Designing a nanobody against tRNA dimethylallyltransferase

The target is tRNA dimethylallyltransferase from Negativicutes: MEKFKLIVILGATAVGKTALSLSLAKKLSTEIISGDSMLVYKGFDIGSAKPNKTELAEVKHHLIDILPPNAKYNVMDFCDEAKKIIANLNSAGKIPILAGGTGLYIKSLIEGYEFSEDKTKSTKSYFSKNGELVYDTFVIGLRRERGALYERINKRVEMMAKDGLFEEVENLLKYTDKTSQSMQGIGYKEVVSYLNNEISKAESIENIKKNTRHFAKRQFTWYKKMPYISWYDIDGLSEDEIFEKVYFDVMRRFSSSAQI

The starting nanobody, numbered sequentially rather than by an antibody scheme, is: QVQLVESGGGSAQPGGSLRLSCAVSGSSSNIFLRGWFRQAPGKQRELVARITSTGRRTNYADSVKGRFTISRDNGWNTVYLQSNSLKPEDSAVYYCNVNYENIIYEEVEAYWGQGTQVTVSS

Predicted complex (target, then binder):
């Protein structure tokens, strides 16, 4: 049986993954799977940079808003659900788009992790045994110059505050507390510290900016371990230009597939 | 800082049973996989049984299928290995293991207990 097909879009937070994933999903008449560990939680919208209601209505998104605020969620839960969705979409003649920022989740899924028992964190996988991914996969990596990326991150955080991030967190605390997994996310833990009078509002915003930039750096550490990424340097390109470059390569990569 | 303490080991006759327990303490909320391994003298450590945190999936070594059952309590504070129809070949140090997802660093960590001896008379 031929391997199920998958398109993966990776990139640091704020790089521009959402616009590309929507354009590509519409063009290919397919659906998006979220590889993010925070977007699963209902009500965590602003601080997680969840696609807005218009964007969610344009294309079906999986693994968004599937859990209450107090729920647990882990890499095994993600892999279990993503595998089902990939199989179902391929059976319907579609090549799904996995849009993600959680490197552990994406890598575990497409490399077929068997989760090591070893303390060294060495993980056996289908990829390490066979030299190939579990799926017939095209992995798209978007990147920007570091200064430009950090500028986008800082601006996004300022907009989150203006768009009601603090009110969002106050409301979520009716349904969960600071100890929940969901409240450990960047954008949420810093606001909780403010609401507990541990830091000022201005300090919470600056901490969110700093922590988001650190997260972007950790995301690139994960990507360095993924030799199969096709990288696109997108500085100075419009959304349409990025789409055209990527779409051309997707069509070439899957030219023999009836699903394109 | 997950800590694991095994108990329930000891001596048994062939065909006998032992129930191994693993008490899990510390920050256990992100544990997604729990298991039992064993190591006999001069041999490599081998998987005995694993269970996911949802309880939906179990995996057993071929050598123990139908004889051993992995389970957990409702709070996931204790993981059990019910070891029936014991054979001399089952003699080993049995280790509890968990896999923990570190959300901050996006990594999987493994933790091990100190082990409990099981000895089945020959």
């Amino acid at each position: 049986m031929e391997k199920f097909k998958l398109i993966v879009i990776l990139g640091a937070t704020a790089v521009g993954k959402t616009a590309l994933s929507l354009s590509l999903a519409k063009k290919l008449s397919t659906e998006i799977i979220s590889g993010d560990s925070m977007l699963v939680y209902k009500g965590f919208d602003i601080g997680s940079a969840k696609p807005n209601k218009t964007e969610l209505a344009e294309v079906k998104h999986h693994l968004i808003d599937i859990l209450p605020p107090n729920a647990k969620y882990n890499v095994m839960d993600f892999c279990d659900e993503a595998k089902k969705i990939i199989a179902n979409l391929n059976s319907a003649g579609k090549i799904p788009i996995l849009a993600g920022g959680t490197g552990l989740y994406i890598k575990s899924l497409i490399e077929g992790y068997e989760f090591s028992e070893d303390k060294t964190k060495s993980t056996k996988s289908y990829f390490s045994k066979n030299g190939e991914l579990v799926y017939d996969t095209f992995v798209i990596g978007l990147r920007r110059e570091r200064g430009a990326l950090y500028e986008r991150i800082n601006k996004r955080v300022e907009m989150m505050a203006k768009d009601g991030l603090f009110e969002e967190v106050e409301n979520l605390l009716k349904y969960t507390d600071k100890t929940s997994q969901s409240m450990q996310g960047i954008g949420y833990k810093e606001v909780v510290s403010y609401l507990n009078n541990e830091i000022s509002k201005a300090e919470s915003i600056e901490n969110i900016k700093k922590n988001t930039r650190h997260f972007a750096k950790r995301q690139f550490t994960w990507y360095k371990k993924m030799p199969y990424i096709s990288w696109y340097d997108i500085d100075g390109l419009s959304e349409d230009e990025i789409f055209e470059k990527v779409y051309f390569d997707v069509m070439r990569r899957f030219s023999s597939s009836a699903q394109i | 800082q997950v800590q694991l303490v095994e108990s329930g080991g000891g001596s048994a006759q062939p065909g006998g049973s032992l129930r191994l327990s693993c008490a899990v303490s510390g920050s256990s909320s992100n544990i997604f996989l729990r298991g039992w391994f064993r190591q006999a003298p001069g041999k490599q450590r081998e998987l005995v049984a694993r269970i996911t945190s949802t309880g939906r999936r179990t995996n057993y070594a071929d050598s123990v299928k139908g004889r051993f059952t992995i389970s957990r309590d409702n709070g996931w504070n204790t993981v059990y290995l019910q070891s029936n129809s014991l054979k001399p070949e089952d003699s080993a140090v049995y280790y509890c293991n968990v896999n923990y997802e570190n959300i901050i660093y996006e990594e999987v960590e493994a933790y091990w207990g100190q082990g409990t001896q099981v000895t089945v008379s020959s």

Every structure and outcome here reflects a computer model's picture of the interface, not an experiment.

What happens when the binder takes L33R, E101V and I104L together? Its E101, in CDR3, lies against target N74, L104 and Y105, hydrogen bonding to that tyrosine and the V75 backbone. Binder L33 and I104 only graze target F115 and R218, respectively.

Prediction: The mutant scores far below the starting design, which is kept. The model cannot place it reliably. Losing the hydrogen bonds of E101 is a plausible cause, though the other replacements may contribute.

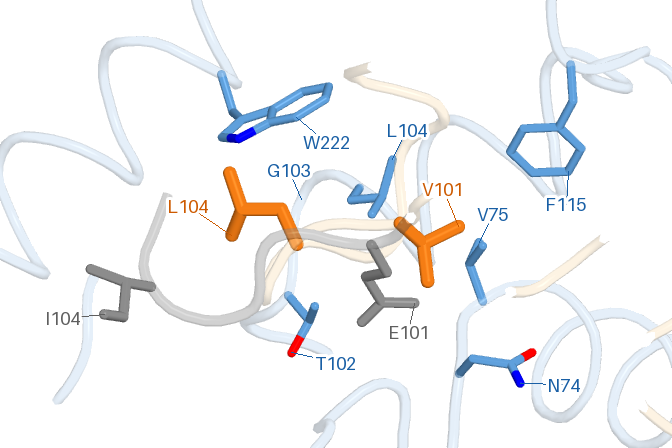
E101V and I104L, overlaid on the earlier pose near target N74, V75 and L104, with old side chains gray, new ones orange and target residues blue. Here and below, any dashes link polar atoms that lie close in one sampled model; only those that persist from model to model count as bonds in the text.

Does Y105L in the binder's CDR3 make a difference? This tyrosine only brushes target R218 and W222.

Prediction: The ranking is about the same, and tyrosine stays. Leucine finds no lasting contact, suggesting that the ring contributes little here.

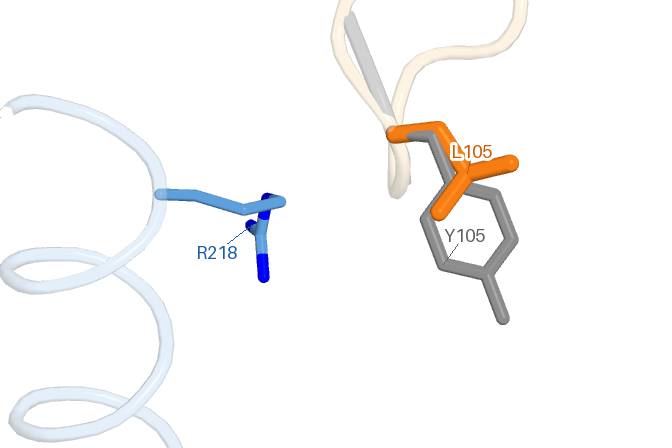
Binder Y105L beside target R218.

What about T52R in CDR2, where the binder's short threonine just reaches target M76?

Prediction: This mutant outperforms the start in silico and becomes the best design so far. R52 rests against M76 and forms salt bridges with target D77 and D80. Binder T54 and N97 gain hydrogen bonds to target D77 and S116, while binder F37 leaves target E117. Arginine probably suits the site because its long stem covers the methionine while its charge reaches the acidic patch.

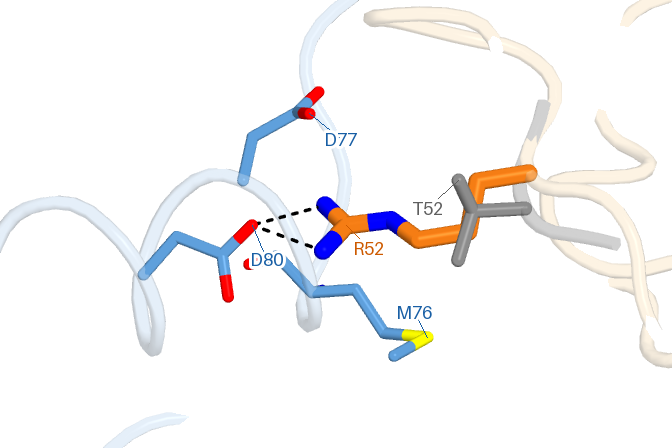
T52R with target M76, D77 and D80.

How does E106N fare, removing a charge from a CDR3 residue that lies against target T102 and F215?

Prediction: It scores about level with the best design so far and is not kept. Asparagine settles against target G103, L104 and W222, hydrogen bonding to the L104 backbone and, through its own backbone, to W222. It seems to trade one set of contacts for another of similar worth.

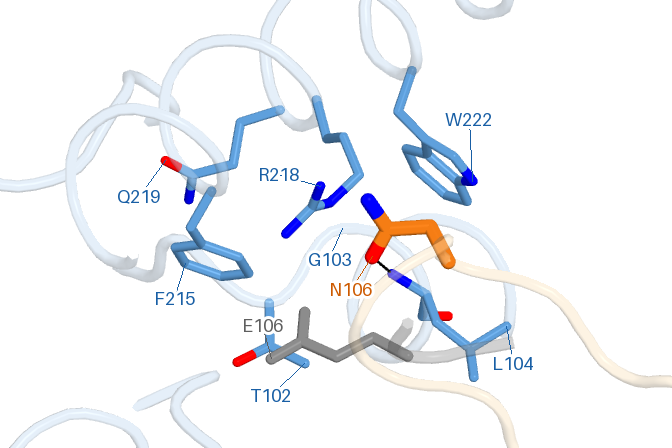
E106N among target T102, G103, L104, F215 and W222.

What does I104E do, placing an acid where the binder's backbone hydrogen bonds to target R218?

Prediction: The modelled interaction is essentially unchanged, so isoleucine stays. The backbone bond persists, but no salt bridge forms, which may be why the added charge has little effect.

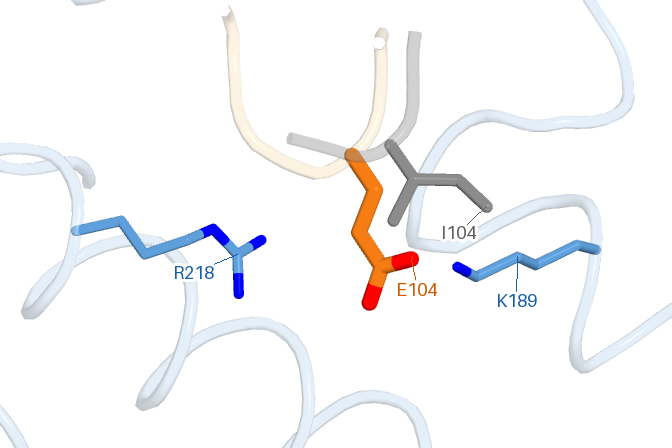
I104E near target K189 and R218.

And if I104E comes with S29N and F32I in CDR1? Binder S29 grazes target K72, F32 covers target N74, V75, M76 and F115, and I104 has its backbone bond to target R218.

Prediction: The combination ranks better, and all three replacements are carried forward. N29 hydrogen bonds to the backbone of target T179, and I32 keeps contact with N74 and M76. E104 now adds packing and a salt bridge with R218. Binder I103 gains contact with target T102 and Y105, although hydrogen bonds to target S116 are lost. Since I104E alone is neutral, the gain probably needs the changes in CDR1, either directly or through a small adjustment of the fit.

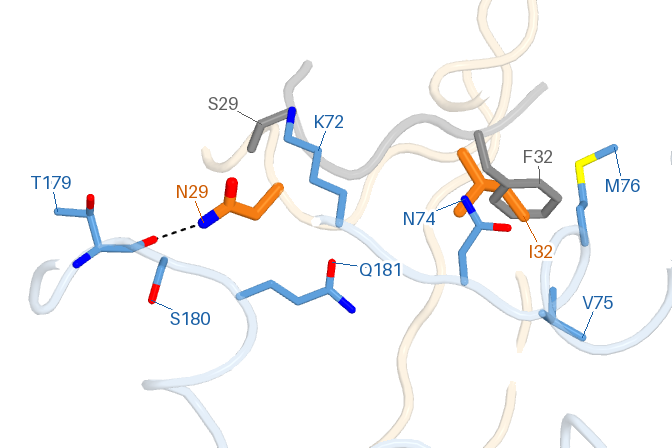
F32I and S29N with target K72, N74, M76 and T179.

How do I32W, R52F and E106I, all hydrophobic side chains, affect the design? Binder I32 touches target N74 and M76, and R52 pairs with target D77 and D80. Binder E106 now contacts target W222 and hydrogen bonds to the backbones of target G103 and L104.

Prediction: The set is computed to be strongly unfavorable and is dropped. No dependable complex emerges. Phenylalanine cannot form salt bridges and an isoleucine side chain cannot hydrogen bond, so lost polar contacts are a likely cause, perhaps with crowding from tryptophan.

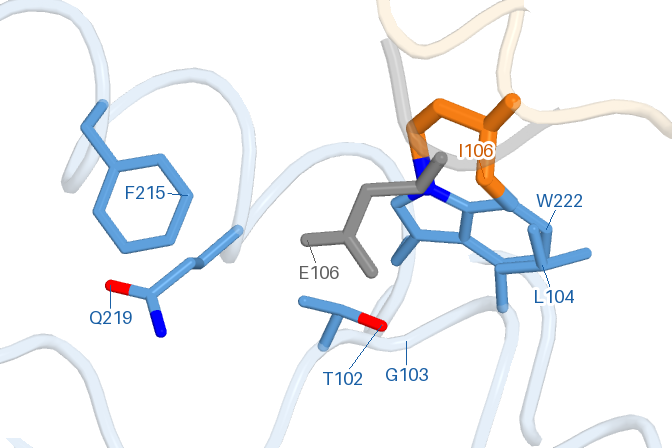
E106I near target G103, L104 and W222.

What if I32W is instead joined by R50L and E104L? Binder I32 sits on target N74 and M76, R50 hydrogen bonds to the backbone of target F115, and E104 pairs with target R218.

Prediction: This mutant ranks far worse than the best design so far and is set aside. Its placement is uncertain. Both leucines remove polar partners for the target, and tryptophan may be too bulky, but these effects cannot be separated.

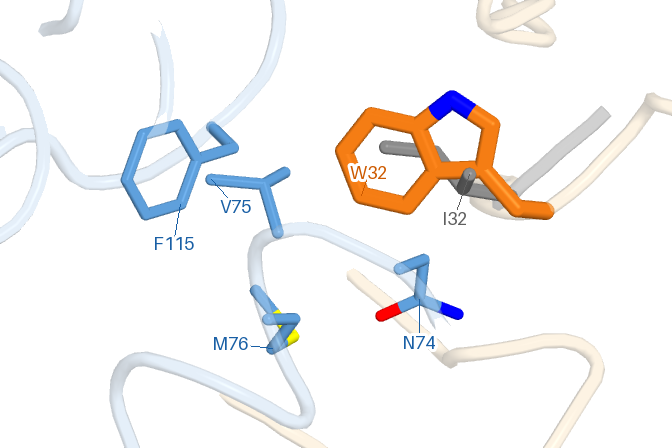
I32W with target N74, V75, M76 and F115.

Does E109Q matter, turning an acid into an amide at a CDR3 position with no persistent target contact?

Prediction: The replacement is computed to be roughly neutral, and E109 remains. Glutamine also stays clear of the target, so this charge appears unimportant to the interface.

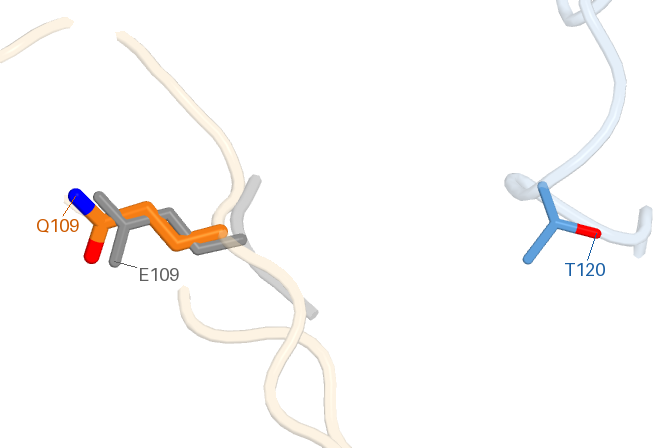
E109Q near target T120.

What follows from I32N, E104L and A110L? Binder I32 meets target N74 and M76, E104 holds the salt bridge to target R218, and A110 skims target K119 and T120.

Prediction: The mutant underperforms by a wide margin in silico and is not kept. The model finds no convincing arrangement. Asparagine may cover the methionine poorly, and leucine cannot pair with R218, though neither explanation is tested alone.

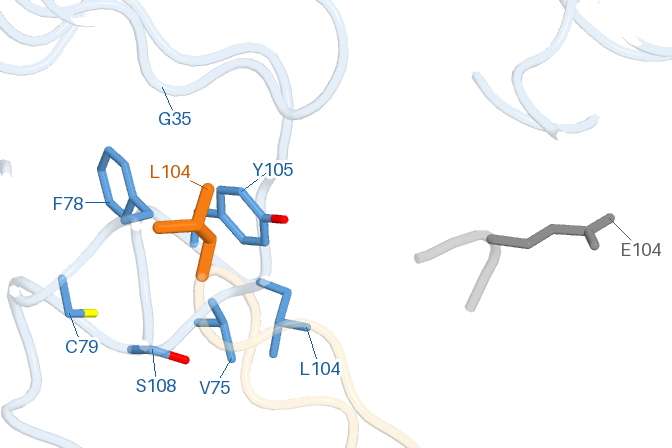
Binder E104L, overlaid on the earlier pose, with target V75, F78, L104 and Y105.

How does the binder respond to R52F, V108I and A110E? Its R52 spans target M76, D77 and D80, its V108 lies against target L104 and F115, and its A110 lightly touches target K119 and T120.

Prediction: The modelled interaction gets much weaker, so the best design so far stands. The binder shifts on the target. F52 contacts M76 and F115 without salt bridges, I108 meets target L104, Y126 and F127, and E110 only grazes target S122. Losing the hold on the acidic patch could explain the shift, as could the changes in CDR3.

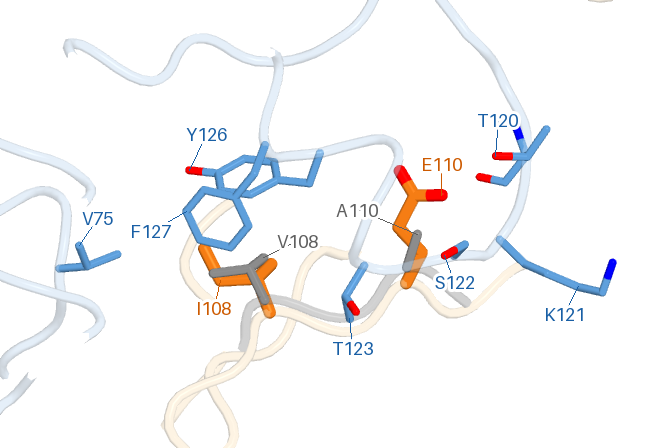
V108I and A110E with target T120, S122, Y126 and F127.

What does E101S do on its own? The binder's glutamate fits against target N74, L104 and Y105 and hydrogen bonds to the backbone of target V75.

Prediction: It scores far below the best design so far, and glutamate is retained. Serine keeps only a faint contact with target L104. Although polar, it is probably too short to reach the V75 backbone or fill the site. That reading also fits the earlier mutant containing E101V.

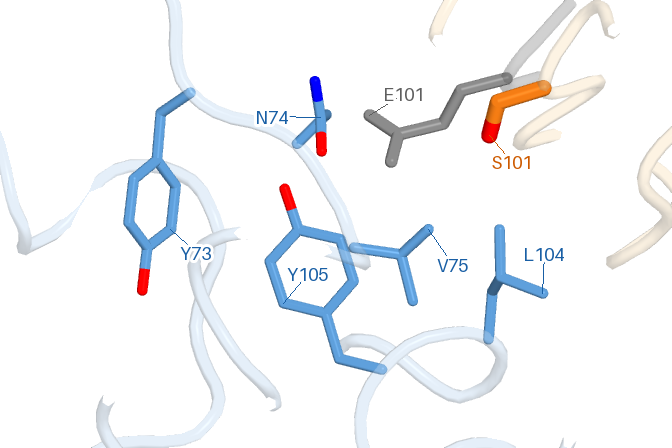
E101S among target N74, V75, L104 and Y105.

Where do R52K, I103M and E109P lead? Binder R52 engages target M76, D77 and D80, I103 rests on target T102 and Y105, and E109 has no regular partner.

Prediction: The mutant ranks much worse and is discarded. Without a trustworthy complex, contacts cannot explain why. Lysine keeps the charge but lacks arginine's broad hydrogen bonding group, methionine changes the packing shape, and proline may distort CDR3.

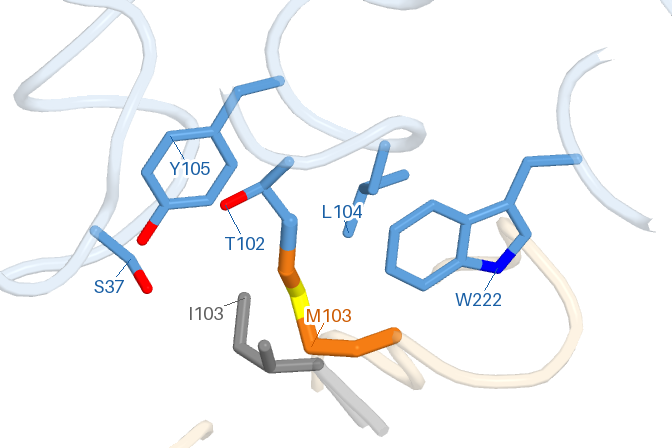
I103M with target T102, L104 and Y105.

What is the effect of R57K, E106N and A110Q? Binder R57 forms a salt bridge with target D80, E106 engages target G103, L104 and W222, and A110 just reaches target K119 and T120.

Prediction: The mutant scores above the best design so far, and all three replacements are kept. K57 has no stable target contact. N106 lies against the same residues as the glutamate, retaining hydrogen bonds to the L104 backbone and W222. Q110 rests against K119, and binder framework residue R45 gains a salt bridge with target D118. Because E106N alone is neutral in an earlier design, the contacts around D118 and K119 are a plausible source of the gain, but no single replacement can take the credit.

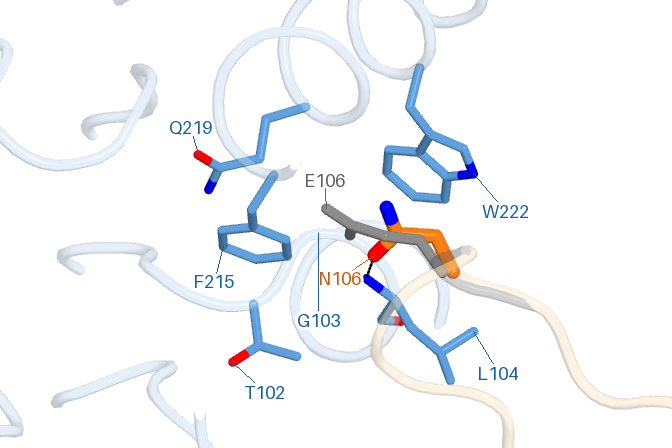
E106N beside target G103, L104 and W222.

The best design overall carries S29N, F32I, T52R, R57K, I104E, E106N and A110Q. It ranks far better than the start, with a confidently predicted interface.

Its sequence is: QVQLVESGGGSAQPGGSLRLSCAVSGSSNNIILRGWFRQAPGKQRELVARIRSTGRKTNYADSVKGRFTISRDNGWNTVYLQSNSLKPEDSAVYYCNVNYENIEYNEVEQYWGQGTQVTVSS

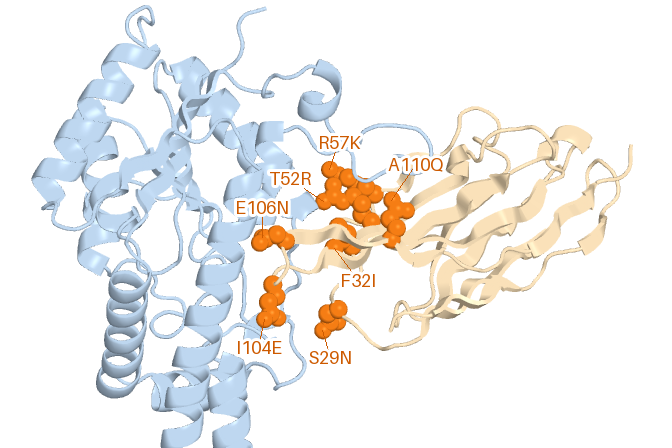
The whole final complex, with the target pale blue, the binder pale orange and side chains that differ from the start as orange spheres.

For this target, the predictions most clearly favor glutamate at binder position 101, long enough to reach the target's V75 backbone, and arginine at binder position 52, lying over target M76 and pairing with D77 and D80. Single replacements support both choices.

Evidence from combinations favors binder N29 near target T179, a medium hydrophobic side chain at binder position 32 against target M76, binder E104 opposite target R218, and binder Q110 along target K119. Binder I103 and V108 supply hydrophobic packing in the model, and position 106 accepts glutamate or asparagine beside the target's G103 and L104 backbone. The binder also tolerates leucine at 105 and glutamine at 109.

The predictions argue against shortening binder E101. Less certainly, since these changes appear only in combination, they also disfavor replacing R52, putting tryptophan or asparagine at 32, and exchanging the binder's polar contacts at 50, 104 or 106 for hydrophobic side chains.